Target, ribosomal protein S18-alanine N-acetyltransferase from Pseudodesulfovibrio sp.: MMEREVVRLDESSIDDVIELEKTCFAYHWTREQFQLGLKDGAYVVLGVRDGDALAGYIAFSVIADEMEILNLAVAPVNRRQGIGTALLKCAFDICKMRGVVRSFLDVKESNDPALHLYKKFGYFQIGKRKRYYPDTKEDALLFRHDFA

Starting design, a 65-residue minibinder: MEFSKQYERILKTLPTTRRKLLVNEDVSIEEMKEILASMIEGYREEYGLSEFEMRIIYFFMFVPR

Here is the predicted structure of the unmutated complex.
């Protein structure tokens, strides 16, 4: 049975994060872009493991009193097991301890699992950009969450 | 290692600017990218930002989400 312990990832996990990105067919950040978070600390990366492999991760920034979700990925075989919920809950706990008052994210309008997750956490739409994604011409939705 | 006060000020301001441009239908996606890039390069020239600071700013403004 997979453990739901959320841990902060560092440089030793970079290959695992890159491999997970490939299986999710998400936007592929370069190794150098992942290093900004995993080695250089420009943003926070949290993960959940299933054995030695990553089951999911979330990358987010905290700048002043604002947080932004940069990416959230869960391996297809691990979906619908609450991993996205665990990751986002842990990220929210960190934000609350650091005095964050608002969170933002961009999401594809077709990403129904992510939309469901974000709405469950109290995100609401504050904007939309038509035909934002160059490959699919899909709209991007801009979401906000206000911490109490 | 050590970040300038100008870098911190820019990181507090640019994400809001990006979000405003993102939802402004009078600005094309190409124009949005050009405006952000021009602002970032202007800050580099005016304040002398390091290559590392510039890399982080570009990452936050342009990384795929």
């Amino acid at each position: 049975m997979m453990e739901r312990e959320v841990v902060r990832l560092d440089e030793s996990s970079i290959d695992d994060v890159i491999e997970l990105e490939k299986t999710c067919f998400a936007y592929h950040w370069t190794r150098e872009q992942f290093q900004l978070g995993l080695k250089d600390g420009a943003y926070v990366v949290l993960g959940v493991r299933d054995g030695d492999a990553l089951a999911g991760y979330i990358a987010f920034s905290v700048i002043a009193d604002e947080m932004e979700i940069l990416n959230l990925a869960v391996a297809p075989v691990n979906r619908r097991q609450g991993i996205g919920t665990a990751l986002l809950k842990c990220a929210f706990d960190i934000c609350k301890m650091r005095g964050v008052v608002r969170s933002f994210l961009d999401v594809k309008e077709s990403n129904d699992p992510a939309l469901h997750l974000y709405k469950k956490f109290g995100y609401f739409q504050i904007g939309k950009r038509k035909r934002y994604y160059p490959d699919t011409k899909e709209d991007a939705l801009l979401f906000r969450h206000d911490f109490a | 290692m050590e970040f300038s006060k100008q870098y911190e000020r820019i990181l507090k301001t640019l994400p809001t600017t990006r979000r405003k441009l993102l939802v402004n239908e009078d600005v094309s996606i190409e124009e949005m990218k050009e405006i952000l890039a021009s602002m970032i390069e202007g800050y580099r020239e005016e304040y002398g930002l390091s290559e590392f600071e510039m890399r982080i700013i570009y990452f936050f403004m342009f990384v795929p989400r």

The site spans target strands bearing I63, E66, E68, D106 and R129, a helical stretch with Q33, L36 and D40, and loops containing W29, Y43 and Y132. The binder's first helix lies against the strands, while its third helix and tail reach toward target L36 and W29. All structures and outcomes here are computed predictions, so experiments might show something different. Each round makes substitutions in the template, the best design so far, and is compared with it.

Round 1. What is the predicted binding outcome of P15L with T17S?

Result: An improvement, and this design becomes the template. Neither position in the binder's first helix had a steady target contact. S17 still has none, but L15 now rests against target I63. Nearby, binder E8 gains a hydrogen bond to the backbone of target A64, and binder K12 trades contact with A64 for a salt bridge to target D65. Replacing proline may regularize the helix while adding nonpolar surface, though neither substitution is tested alone.

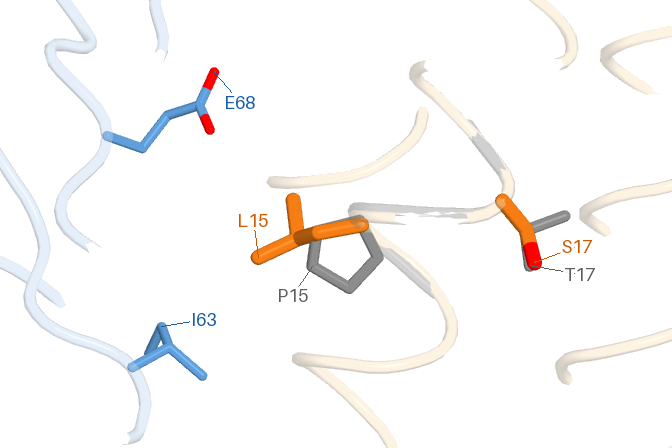
P15L and T17S are shown with target I63 and E68, with old side chains in gray, new ones in orange and target residues in blue. Throughout, dashed lines are the polar contacts of just the one model drawn; some don't hold up in repeat predictions, and the text doesn't count them.

Round 2. Can I order R19E with L22P and expect to keep binding?

Result: No, predicted binding drops sharply. In the first helix, R19 formed salt bridges with target E66 and E68, whereas E19 puts a negative charge beside E66. P22 still touches target R129 but loses leucine's backbone hydrogen bond to it and its contact with target Y132. Charge repulsion and a proline-distorted helix are both plausible causes.

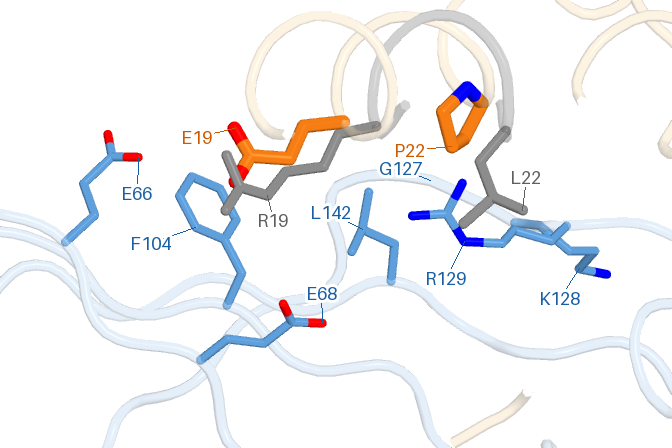
R19E and L22P are shown with target E66, E68, F104, R129 and L142.

Round 3. If the template acquires R19G and E25M, which way is binding predicted to move?

Result: Steeply downward. The variant has no reliably predicted placement, so its contacts cannot be read. Glycine removes the arginine that paired with target E66 and E68 and lay against target F104 and L142. Methionine replaces a loop glutamate that formed a salt bridge with target R129 and a hydrogen bond to the backbone of target K130. Two large losses involving binder R19 suggest that the acidic patch needs its positive partner.

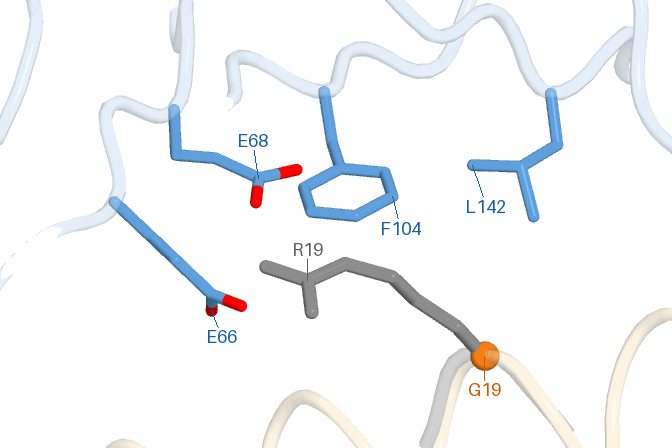
R19G is laid onto the earlier design's pose, beside target E66, E68, F104 and L142.

Round 4. Would F52L with P64E make a stronger or weaker predicted binder?

Result: Neither; it is comparable, and the template stays. In the third helix, L52 touches target D40 as phenylalanine did. In the tail, E64 keeps proline's contacts with target Y27 and Y133 and the backbone hydrogen bond to target W29. These preserved contacts may explain the tolerance, even though the new glutamate approaches the like charge of target D135.

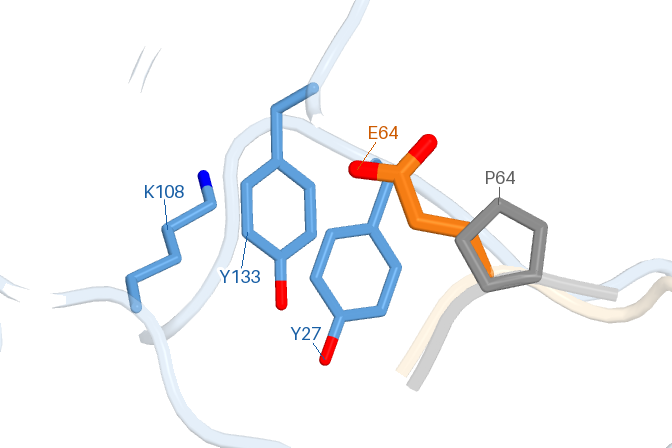
P64E is shown with target Y27, K108 and Y133.

Round 5. What binding outcome is predicted for E25R with F59N?

Result: A reduction. R25 gives up the loop's salt bridge to target R129 and finds no steady partner. In the third helix, F59 lay among target W29, Q33, L36 and Y43. N59 keeps Q33 and hydrogen-bonds to Y43, but leaves W29 and L36. A small amide is probably a poor filler for this largely nonpolar pocket, although the charge reversal may also contribute.

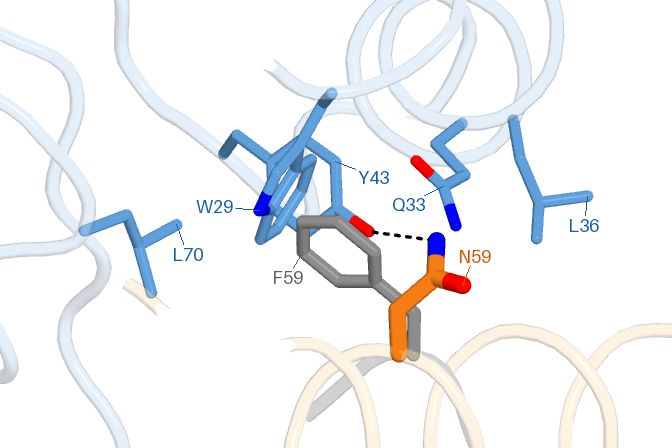
F59N is shown with target W29, Q33, L36, Y43 and L70.

Round 6. Is M1I with R65K safe to order, as far as predicted binding goes?

Result: Yes, binding should hold steady, so the template is unchanged. At the binder's N-terminus, methionine only grazed target D40, while I1 meets target G41 and A42 and makes a backbone hydrogen bond with G41. At the other end, K65 keeps contact with target L70 but loses arginine's salt bridge to target E68 and backbone hydrogen bond to target Y133. Either the changes offset each other or both matter little.

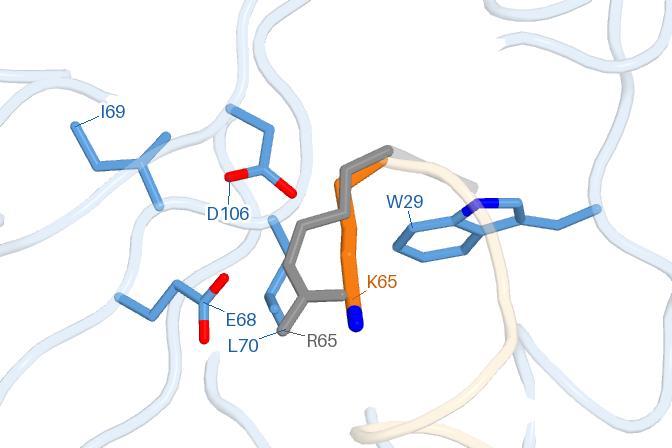
R65K is shown with target W29, E68, L70 and D106.

Round 7. Suppose the template takes on E25D and I29V: where does predicted binding go?

Result: Probably nowhere, and neither substitution is kept. The shorter D25 loses its links to target R129 and K130 and only brushes target K128. V29, in the second helix, rests on target R129 and Y132 just as isoleucine did. The salt bridge from binder position 25 therefore looks dispensable, which points toward R19G in round 3 and F59N in round 5.

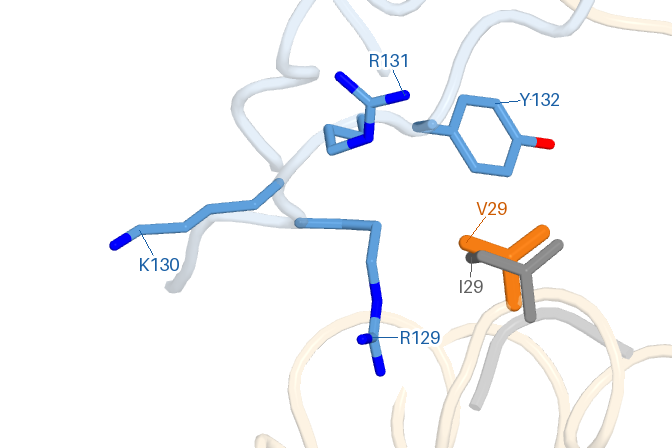
I29V is shown with target R129, K130, R131 and Y132.

Round 8. With F52L and F59I, would you expect a stronger or weaker binder?

Result: Weaker, by prediction. L52 again keeps contact with target D40. I59 reaches target Q33 and L36 but misses the rings of target W29 and Y43. Since F52L was tolerated in round 4, F59I is the likelier cause. Nonpolar character alone seems insufficient here, perhaps because a branched side chain lacks phenylalanine's reach and flat face.

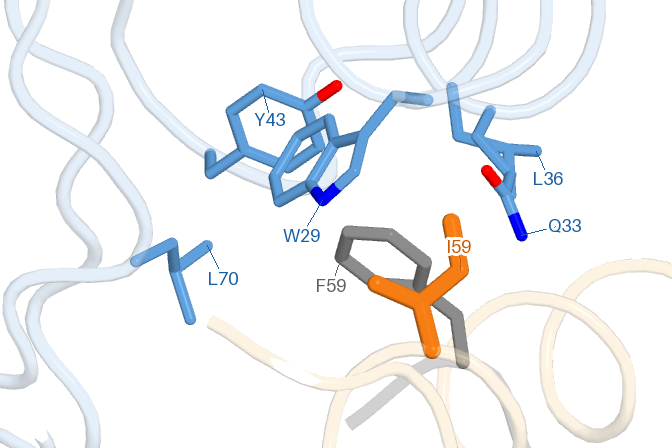
F59I is shown with target W29, Q33, L36, Y43 and L70.

Round 9. What is the computed effect on binding of I29M with F59A?

Result: A reduction. M29 preserves the second helix's contacts with target R129 and Y132. A59 retains only a glancing contact with target L36, leaving the pocket largely empty, which probably accounts for the loss. Farther away, binder E8 also lets go of target A64.

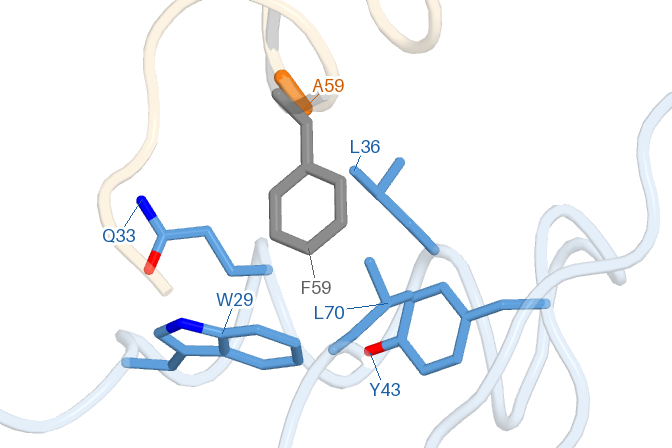
F59A is shown with target W29, Q33, L36, Y43 and L70.

Round 10. Can I order L11W with R18S without expecting to lose binding?

Result: No, a large drop is predicted. Both positions lie in the first helix. W11 still meets target I63, but binder L15 loses that contact and binder E8 loses its hydrogen bond to target A64. S18 has no steady partner, whereas arginine made a salt bridge with target D106 and a hydrogen bond with target Y132. Added bulk and the lost charge pair could each be responsible.

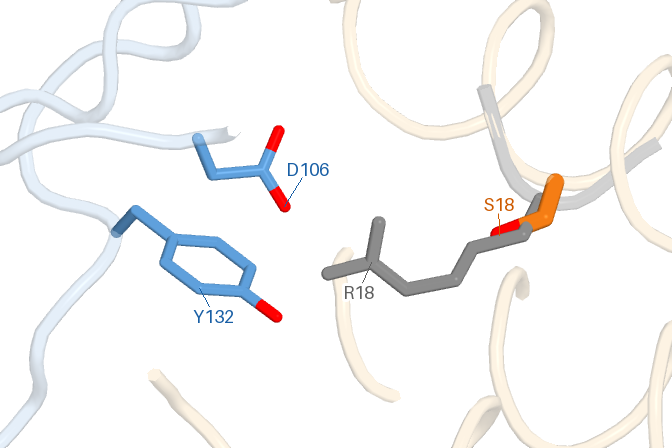
R18S is shown with target D106 and Y132.

Round 11. If the template gains L11F and R65Y, which way does modelled binding move?

Result: Far downward. F11 keeps contact with target I63, yet binder E8 again parts from target A64, hinting that a ring here disturbs the helix's seating. Y65 loses arginine's salt bridge to target E68 and only skims target W29, L70, N71 and Y133. Lysine lost that bridge without a net penalty in round 6, so any cost at the tail may reflect tyrosine's shape or lack of charge.

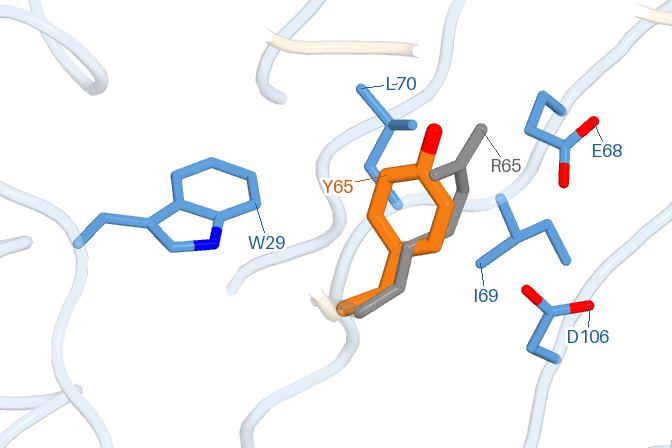
R65Y is shown with target W29, E68, L70 and D106.

Round 12. Is the binder predicted to be stronger or weaker with L11K and K12Y?

Result: Weaker. K11 still touches target I63, but brings a charge to that nonpolar side chain. Y12 gives up the salt bridge to target D65, instead lying against target I63, A64 and E66 and hydrogen-bonding to E66. Binder E8 and L15 lose their holds on target A64 and I63. The new contacts apparently fail to compensate for disturbing this stretch of the first helix.

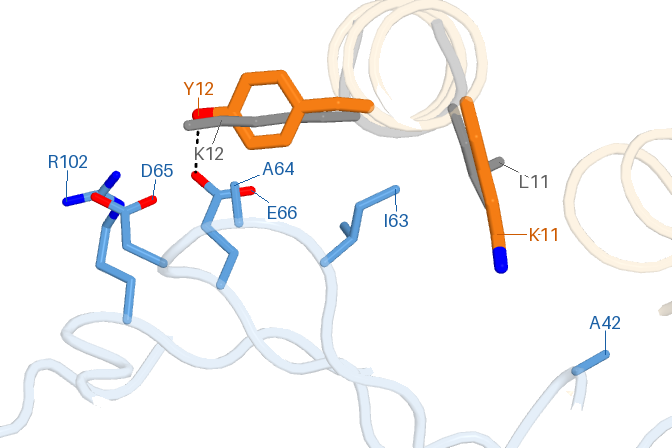
K12Y and L11K are shown with target I63, A64, D65, E66 and R102.

Round 13. What binding outcome is expected from P64V with R65Y?

Result: A reduction. The tail rearranges: V64 touches target L70 instead of Y27 and Y133, and loses the backbone hydrogen bond to target W29. Y65 rests on target Y132, away from arginine's partner, target E68. Glutamate preserved the contacts of position 64 in round 4, so the tail's placement may matter more than proline itself.

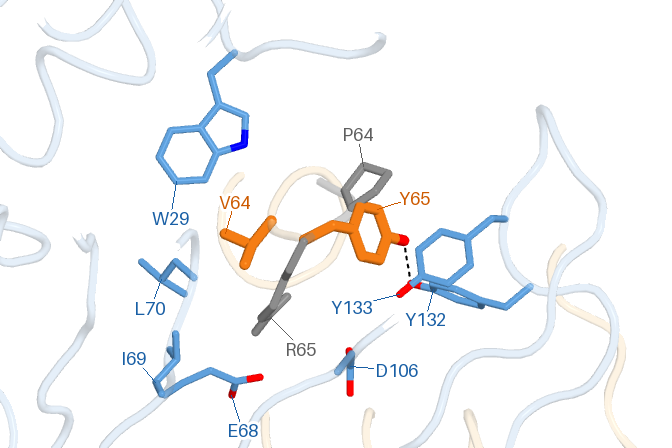
R65Y and P64V are shown with target W29, E68, L70, Y132 and Y133.

Round 14. Could I order V23D with E25W and expect binding to survive intact?

Result: No, it is predicted to drop. V23, at the end of the first helix, sat against target G127 and L142. D23 leaves L142 and only brushes target I126, G127 and K128. W25 swaps the salt bridge with target R129 for contact with target K130 and a hydrogen bond to the backbone of target K128. As that bridge seemed dispensable, a charge in valine's nonpolar spot is the likelier problem.

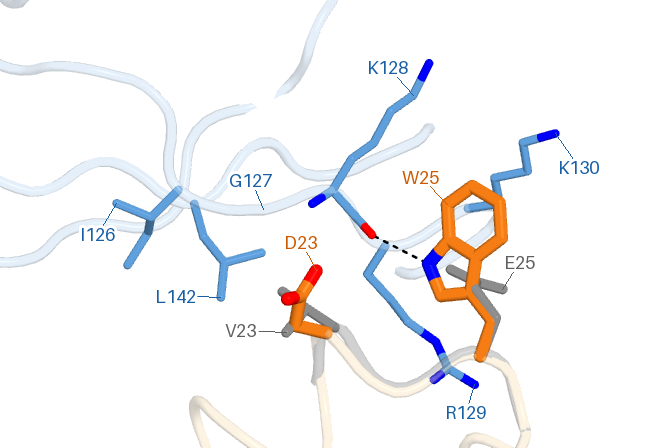
V23D and E25W are shown with target G127, K128, R129, K130 and L142.

Round 15. Imagine the template with R18N and V63H: which direction does predicted binding take?

Result: Sharply downward. In the tail, H63 keeps valine's contacts with target W29 and Q33, adds hydrogen bonds to both and reaches target Y27. N18, however, abandons target D106 and Y132 for a hydrogen bond to target R129, while binder L21 and L22 lose their backbone bonds to R129. The damage probably centers on the first helix, and the tail's added contacts do not rescue it.

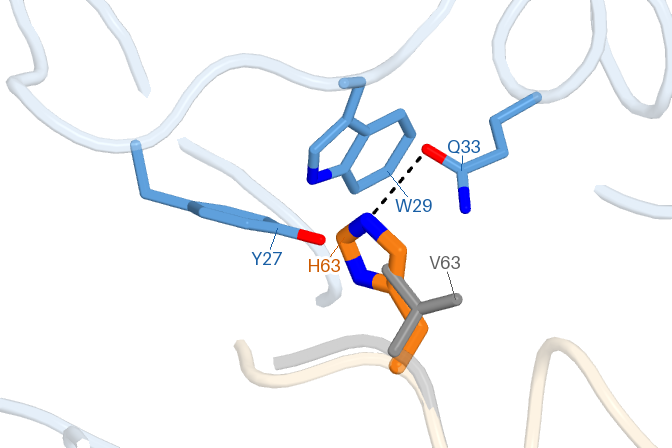
V63H is shown with target Y27, W29 and Q33.

Round 16. Would R18K with F59M give a stronger or weaker binder in the prediction?

Result: Weaker. K18 keeps the positive charge but loses the salt bridge to target D106 and only grazes target Y132, suggesting that arginine's reach and forked tip matter. M59 touches the same pocket residues as phenylalanine, though a flexible chain may fill the space less well. Binder E8 and L15 also lose their contacts, and the blame cannot be divided.

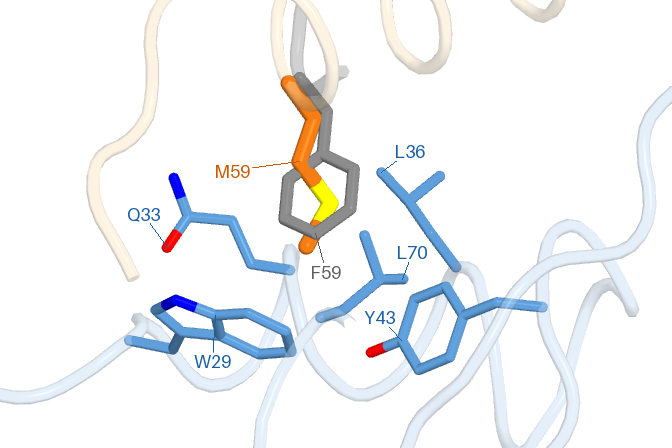
F59M is shown with target W29, Q33, L36, Y43 and L70.

Round 17. What is the predicted outcome for binding of L22M with V63A?

Result: No meaningful shift, so the template stands. In the first helix, M22 keeps the backbone hydrogen bond to target R129 and the contacts with R129 and target Y132, and also reaches target L142. A63 makes only light contact with target W29 and Q33, where valine sat more firmly. Both positions seem to accept a different nonpolar side chain.

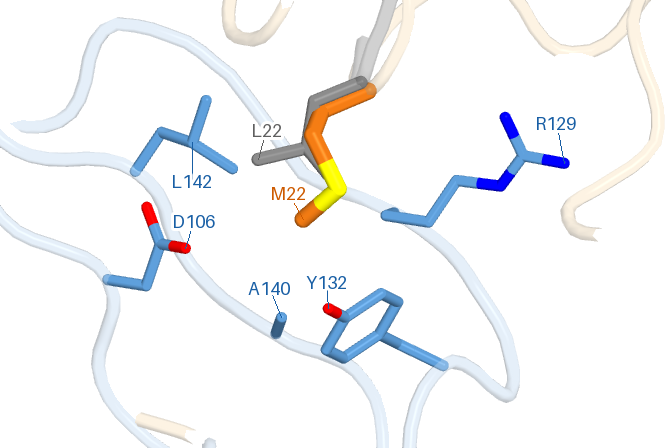
L22M is shown with target D106, R129, Y132 and L142.

Round 18. Can I order Y7L with V63A and expect to keep binding?

Result: Yes, binding is predicted to improve, and this design becomes the template. Position 7, in the first helix, has no steady target contact as either tyrosine or leucine. A63 rests on target W29 but leaves Q33. Elsewhere, binder M1 makes a backbone hydrogen bond with target G41 and binder F59 reaches target L70, while binder L15 and R65 lose contact with target I63 and L70, respectively. V63A brought no gain alongside L22M, so Y7L or the combination may be responsible, but the contacts do not clearly explain why.

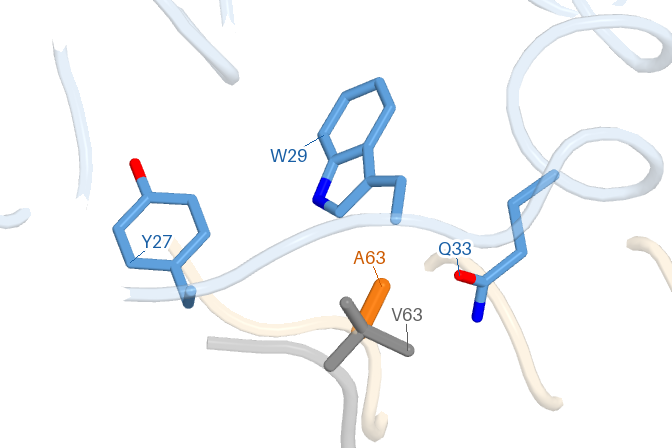
V63A is shown with target Y27, W29 and Q33.

The best design overall comes from round 18 and carries Y7L, P15L, T17S and V63A. It is predicted to bind far better than the starting design, with a confidently modelled interface.

Final sequence: MEFSKQLERILKTLLTSRRKLLVNEDVSIEEMKEILASMIEGYREEYGLSEFEMRIIYFFMFAPR

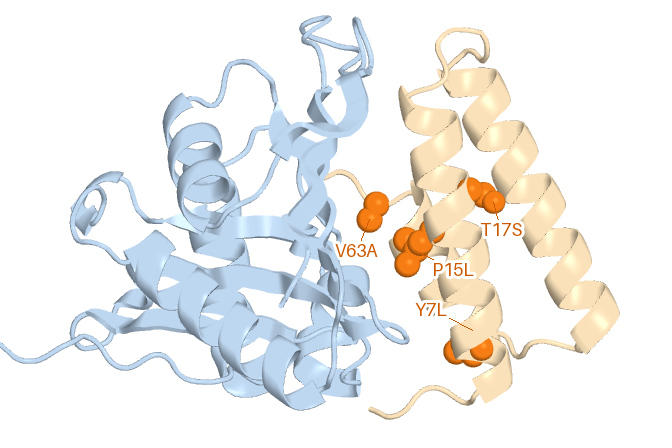
The final complex is shown with the target in pale blue, the binder in pale orange and side chains that differ from the start as orange spheres.

Because substitutions come in pairs, the preferences at single positions remain inferences. The predictions favor a first helix presenting R18 to target D106 and R19 to target E66 and E68. They favor L11 against target I63, with binder E8 and K12 engaging target A64 and D65, and leucine over proline at position 15. Binder position 22 suits leucine or methionine and position 23 suits valine, while the neighboring backbone hydrogen-bonds to target R129. On the third helix, F59 is the preferred filler for the pocket of target W29, Q33, L36, Y43 and L70. The tail does best with its backbone bonded to target W29 and arginine or lysine at position 65.

Conservative changes look acceptable at binder positions 25, 29, 52 and 63. The predictions argue against replacing R18, R19 or F59, and against rings or a charge at position 11, proline at 22, an acid at 23 and tyrosine at 65.